# An antibody against a RelE/StbE toxin

A phenylalanine sits exposed on a helix of the target, a RelE/StbE-family mRNA interferase toxin from Pseudobdellovibrionaceae. Around it lie two valines and, farther along the surface, a proline and several charged side chains.

The target sequence: MWDVFEKKSAVKNIDKLPPSILEKYEFWKSVVQVSGTEGLKAFSGFKDHALKGEWKGFRSSYLNDAFRVIYQIERNEVRIFVIDVNHHDYRRK

The starting antibody Fv: VH: EVQLVESGGGLIQPGGSLRLSCAASGLPFPFYKFSWVRQAPGKGLEWVSVLDPVNNAYYAGSVKGRFTISRDNSKNTLYLQMNSLRAEDTAVYYCARELRKGLLLVWGQGTTVTVSS VL: DIQMTQSPSSLSASVGDRVTITCRASQSIDKYLNWYQQKPGKAPKLLIYAASKLQSGVPSRFSGSGSGTDFTLTISSLQPEDFATYYCQQGYNSPPITFGPGTKVDIK

Every structure and every statement about binding here comes from computation, with nothing measured experimentally. Numbering runs sequentially along each chain. Each design is compared with the parent sequence, meaning the best one so far.

## The F27 patch and its charged neighbors

What happens with heavy-chain P28→I and light-chain P96→S? Predicted affinity stays about the same. In CDR-H1, the proline rests on target F27, and isoleucine keeps that contact while also reaching target F43. Light-chain position 96 makes no lasting contact as either residue. Neither edit is kept.

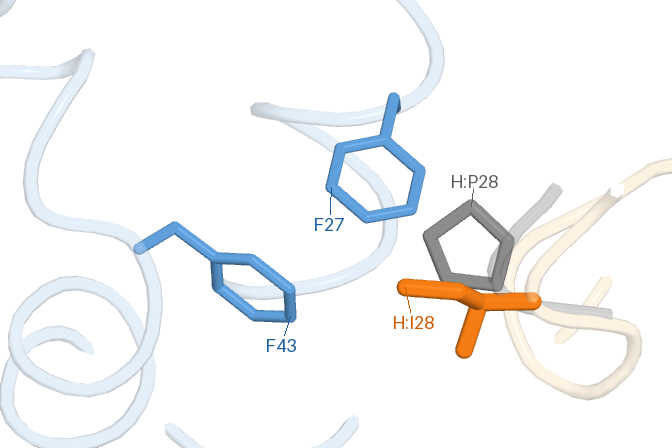
Heavy-chain P28→I beside target F27 and F43, with the old side chain in gray, the new one in orange and target residues in blue. These views use one predicted model apiece and draw its polar contacts as dashes; the discussion ignores those that don't recur across predictions.

How does heavy-chain R100→T fare together with light-chain Y49→F? The pair is expected to reduce affinity sharply, and no reliable bound structure emerges. In the parent sequence, this CDR-H3 arginine forms salt bridges with target E6 and D15, lies against I14 and L22, and makes a backbone hydrogen bond to E26. Threonine has neither its reach nor its charge. The framework tyrosine rests on target P18 and P19, and this design alone cannot separate the two edits. Both are dropped.

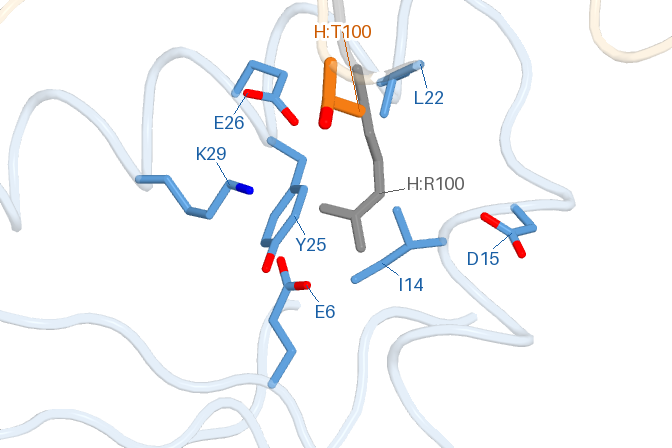
Heavy-chain R100→T among target E6, I14, D15, L22, Y25, E26 and K29.

What does light-chain Y49→F do by itself? It is expected to leave affinity essentially unchanged, and the tyrosine stays. The ring still covers target P19, though it no longer meets P18. Since removing the hydroxyl costs so little, the previous predicted loss most likely came from replacing heavy-chain R100.

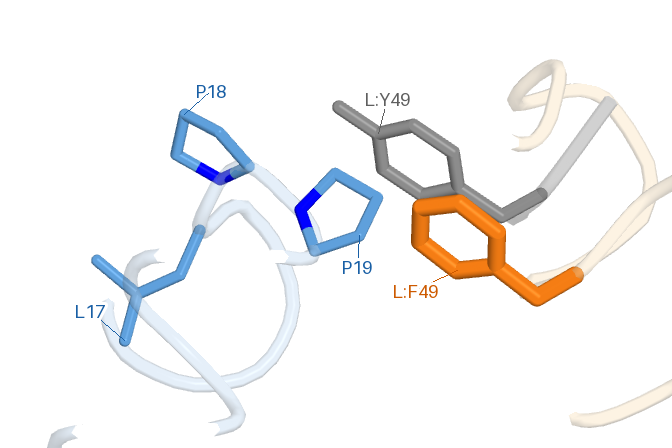
Light-chain Y49→F next to target L17, P18 and P19.

Now consider heavy-chain F31→T with heavy-chain L103→R: what follows? A large reduction in affinity is expected, and the complex cannot be placed with confidence. Heavy-chain F31 had spread across target F27, S30, V31, V34 and F43, a mostly nonpolar patch that a small threonine would cover poorly. Meanwhile, arginine brings a charge where leucine lay against target P19. Either could be responsible, and both are discarded.

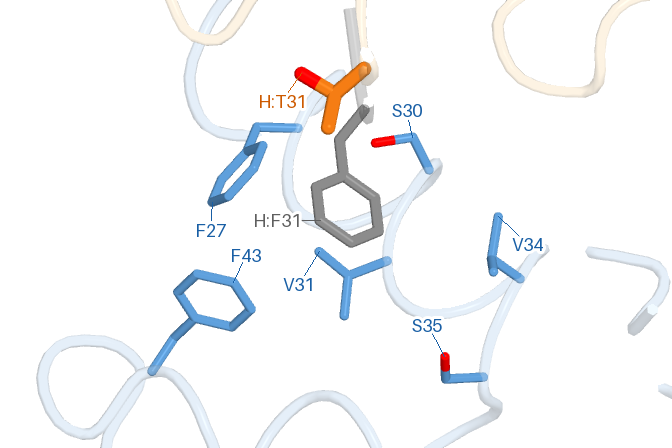
Heavy-chain F31→T facing target F27, S30, V31, V34, S35 and F43.

What comes of pairing heavy-chain P28→I with heavy-chain Y32→R? Expected affinity hardly moves. Isoleucine again adds target F43, while arginine keeps the tyrosine's contact with target F27 and gains a salt bridge to E23. Heavy-chain R97 already pairs with that glutamate, so a second positive partner may add little. The parent sequence stands.

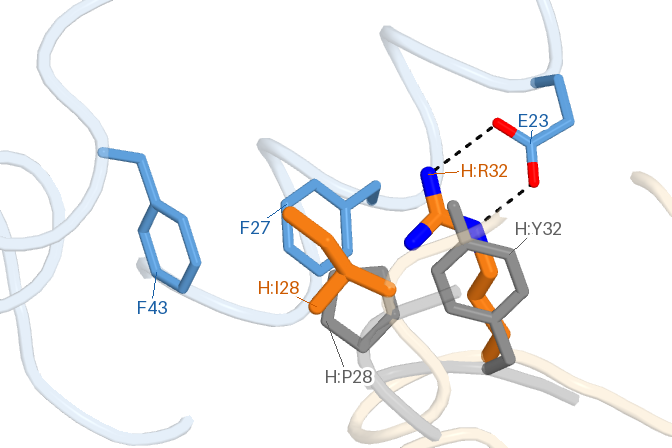
Heavy-chain Y32→R and P28→I with target E23, F27 and F43.

## CDR-H2 and the light-chain loops

Where do heavy-chain P53→V and light-chain S94→D lead? Together they are expected to enhance affinity, and this design becomes the parent sequence. In CDR-H2, the proline touched target S30, whereas valine sits against Q33 and V34, plausibly extending the nonpolar cover along the helix. Light-chain position 94 has no stable contact before or after. Heavy-chain R100 also shifts, losing its salt bridge to target D15 among other contacts, so the source of the gain is uncertain.

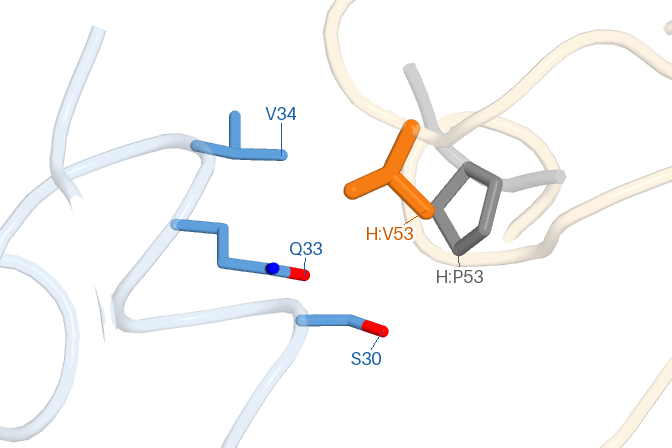
Heavy-chain P53→V near target S30, Q33 and V34.

What about heavy-chain V54→L combined with heavy-chain L99→A? This combination is expected to reduce affinity and is set aside. The new leucine keeps valine's contact with target M1 and adds Q33. Alanine, however, gives up the packing that heavy-chain L99 made against target L22, E23 and E26. That gap beneath CDR-H3 is the likelier cause, although neither edit is tested alone.

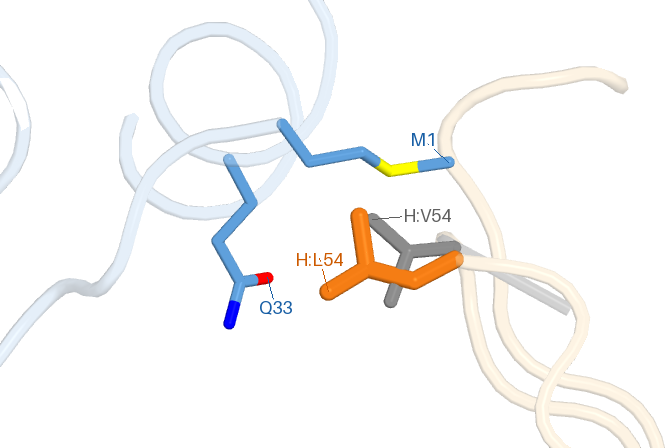
Heavy-chain V54→L alongside target M1 and Q33.

How does the interface respond to light-chain K31→M and Y32→R? No real change in affinity is predicted. The CDR-L1 tyrosine packed against target D15 and hydrogen-bonded to it, while arginine only grazes V11 and D15. Light-chain position 31 holds no consistent contact either way. The contacts do not explain why losing the tyrosine is tolerated, and neither edit is retained.

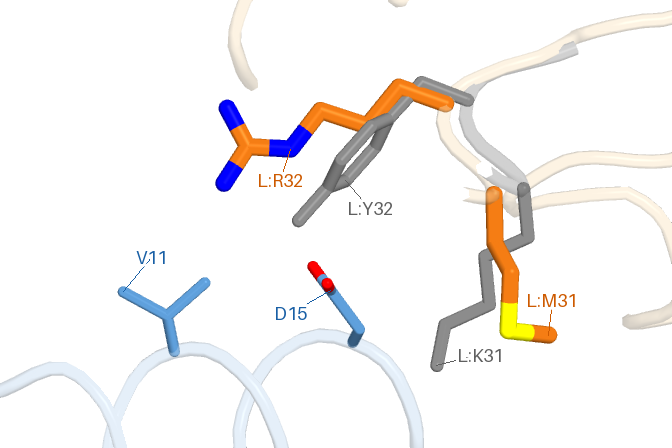
Light-chain Y32→R and K31→M near target V11 and D15.

What is the effect of light-chain K53→I alone? Isoleucine here is expected to enhance affinity, and it joins the parent sequence. The CDR-L2 lysine lay against target K16 and hydrogen-bonded to its backbone. Isoleucine loses the bond but keeps the packing. A reasonable inference is that two neighboring positive charges were unfavorable, and that a neutral side chain can rest on the hydrocarbon stem of the target's lysine without that penalty.

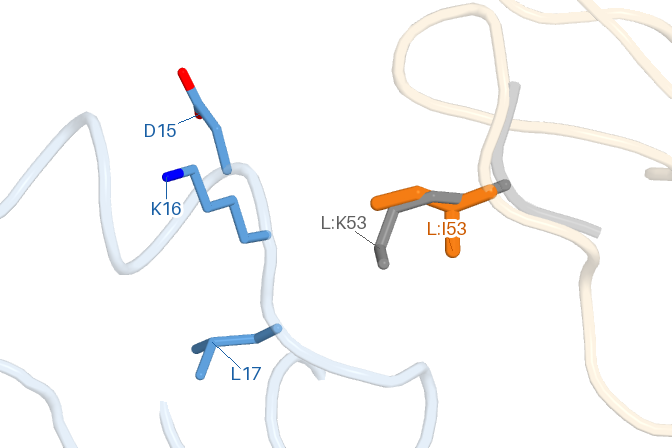
Light-chain K53→I beside target D15, K16 and L17.

What if light-chain I53→L is made along with heavy-chain L103→I? Affinity is expected to hold roughly steady. Leucine packs against target K16 as isoleucine does, which suggests that being uncharged and nonpolar matters more here than exact shape. Heavy-chain position 103 only brushes target L22 with either side chain. The parent sequence is unchanged.

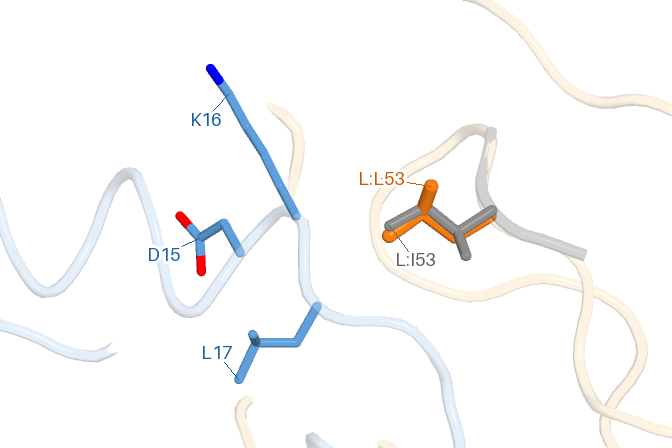
Light-chain I53→L beside target D15, K16 and L17.

## Around D15, P19 and the central helix

What do heavy-chain K101→N and L105→D bring to CDR-H3? They are expected to enhance affinity, and both are carried forward. The lysine had no settled partner, whereas asparagine hydrogen-bonds to target D15. Aspartate gives up the leucine's contact with target E23, but heavy-chain Y32 now packs against that glutamate and bonds to its backbone. Light-chain Q55 also meets target P19. The gain may reflect the new bond to target D15, this wider adjustment, or both.

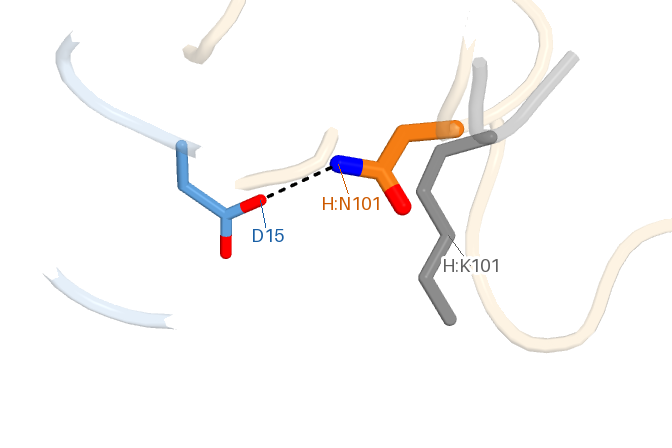
Heavy-chain K101→N with target D15.

How do heavy-chain F31→T and light-chain Y49→W work out? Predicted affinity falls steeply, so both are rejected. Threonine keeps target F27 and S30 but loses V31 and V34, and heavy-chain V53 loses target V34 too. In this parent sequence, light-chain Y49 covers target P19 and L22 and hydrogen-bonds to the backbone of L17. Tryptophan loses that bond while adding packing on target D15 and L17. Both designs containing heavy-chain T31 fare very poorly in the predictions, which implicates the missing ring, though each includes a second edit.

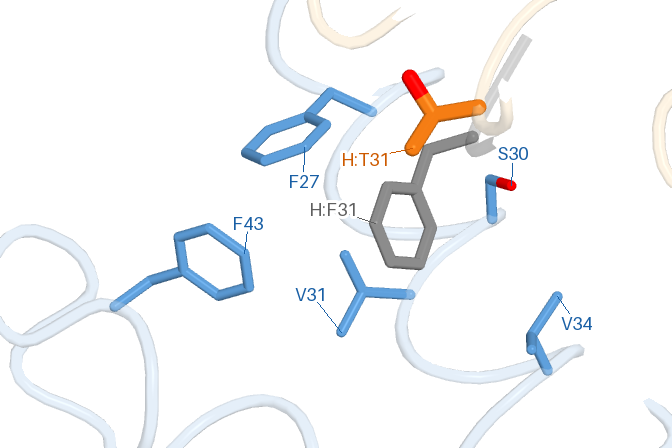
Heavy-chain F31→T facing target F27, S30, V31, V34 and F43.

What results from heavy-chain V54→F with light-chain Y49→A? The expected affinity is close to that of the parent sequence, which remains in place. Phenylalanine reaches target Q33 and V34, where valine by now has no regular contact. Alanine loses the tyrosine's hydrogen bond and scarcely touches target P19, but heavy-chain L103 and light-chain L46 move onto that proline. Gains may offset losses, or the tyrosine may simply be dispensable.

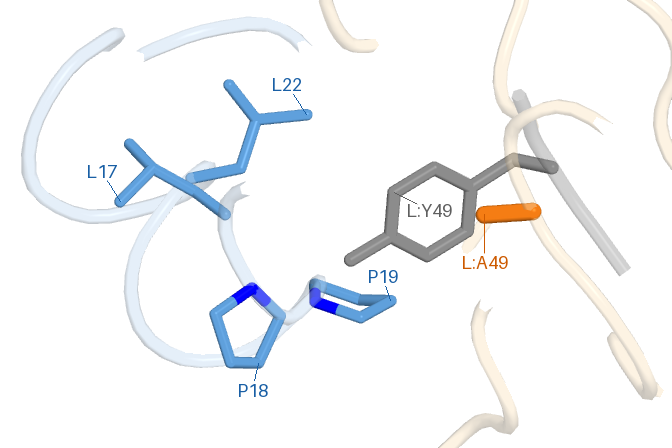
Light-chain Y49→A next to target L17, P18, P19 and L22.

And heavy-chain R97→T with light-chain Y49→F? These edits are expected to reduce affinity and are not adopted. Threonine loses the arginine's salt bridge and packing with target E23, and heavy-chain Y32 lets go of that residue as well. Phenylalanine still covers target P19 and L22 but cannot bond to the L17 backbone. Because light-chain Y49→F made little predicted difference in an earlier parent sequence, the lost arginine is the stronger suspect.

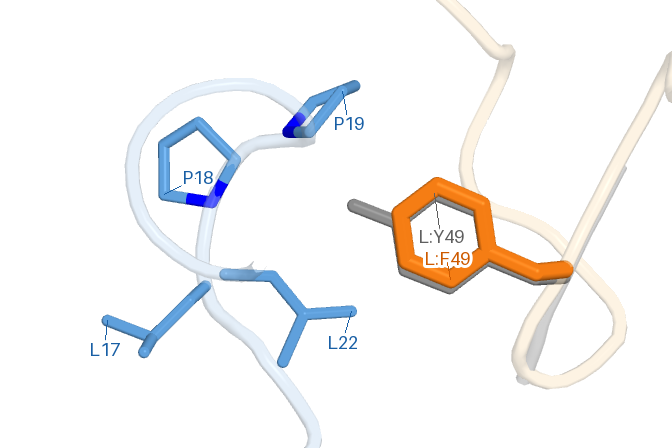
Light-chain Y49→F next to target L17, P18, P19 and L22.

What does heavy-chain P28→I do without a partner edit? It makes no appreciable difference to predicted affinity, so proline stays. Once again, isoleucine touches both target F27 and F43, where proline touches only F27. An added contact at the edge of a patch need not make a design better.

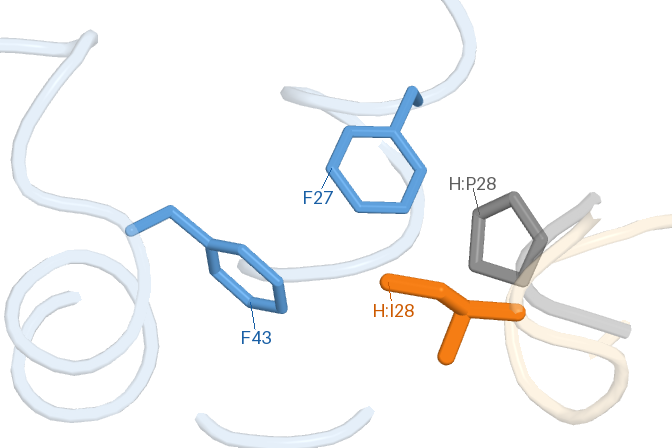
Heavy-chain P28→I beside target F27 and F43.

## What this surface asks of a binder

The best design carries heavy-chain P53→V, K101→N and L105→D, plus light-chain K53→I and S94→D. Its interface is modelled with confidence, and it is expected to bind far more strongly than the starting antibody.

Its sequence: VH: EVQLVESGGGLIQPGGSLRLSCAASGLPFPFYKFSWVRQAPGKGLEWVSVLDVVNNAYYAGSVKGRFTISRDNSKNTLYLQMNSLRAEDTAVYYCARELRNGLLDVWGQGTTVTVSS VL: DIQMTQSPSSLSASVGDRVTITCRASQSIDKYLNWYQQKPGKAPKLLIYAASILQSGVPSRFSGSGSGTDFTLTISSLQPEDFATYYCQQGYNDPPITFGPGTKVDIK

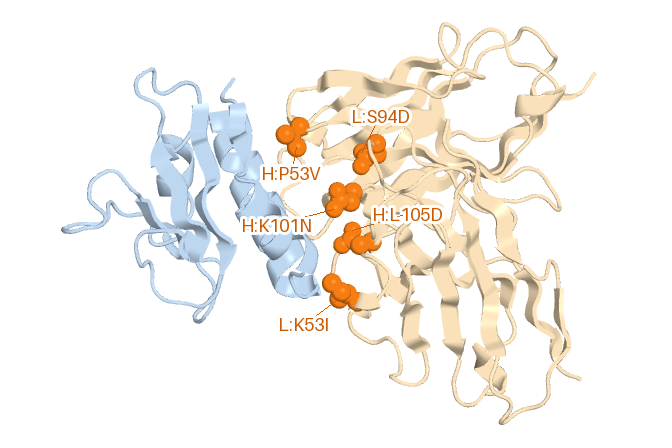
The final complex, with the target in pale blue, the antibody in pale orange and side chains that differ from the start as orange spheres.

The predictions favor a large aromatic side chain at heavy-chain 31 over target F27, V31 and V34, with valine at heavy-chain 53 beside it. In CDR-H3, they favor arginine at 100 for target E6, D15 and E26, arginine at 97 for target E23, and leucine at 99 against target L22 and E26. Asparagine at heavy-chain 101, bonding to target D15, is favored together with aspartate at heavy-chain 105. Next to target K16, light-chain 53 is best uncharged and aliphatic.

The predictions argue against a lysine facing target K16 and against shrinking heavy-chain F31, R97, L99 or R100, though the evidence for those heavy-chain positions comes from paired edits. Heavy-chain 28 and light-chain 49 appear more forgiving, and reaching for target F43 from heavy-chain 28 brings no predicted reward.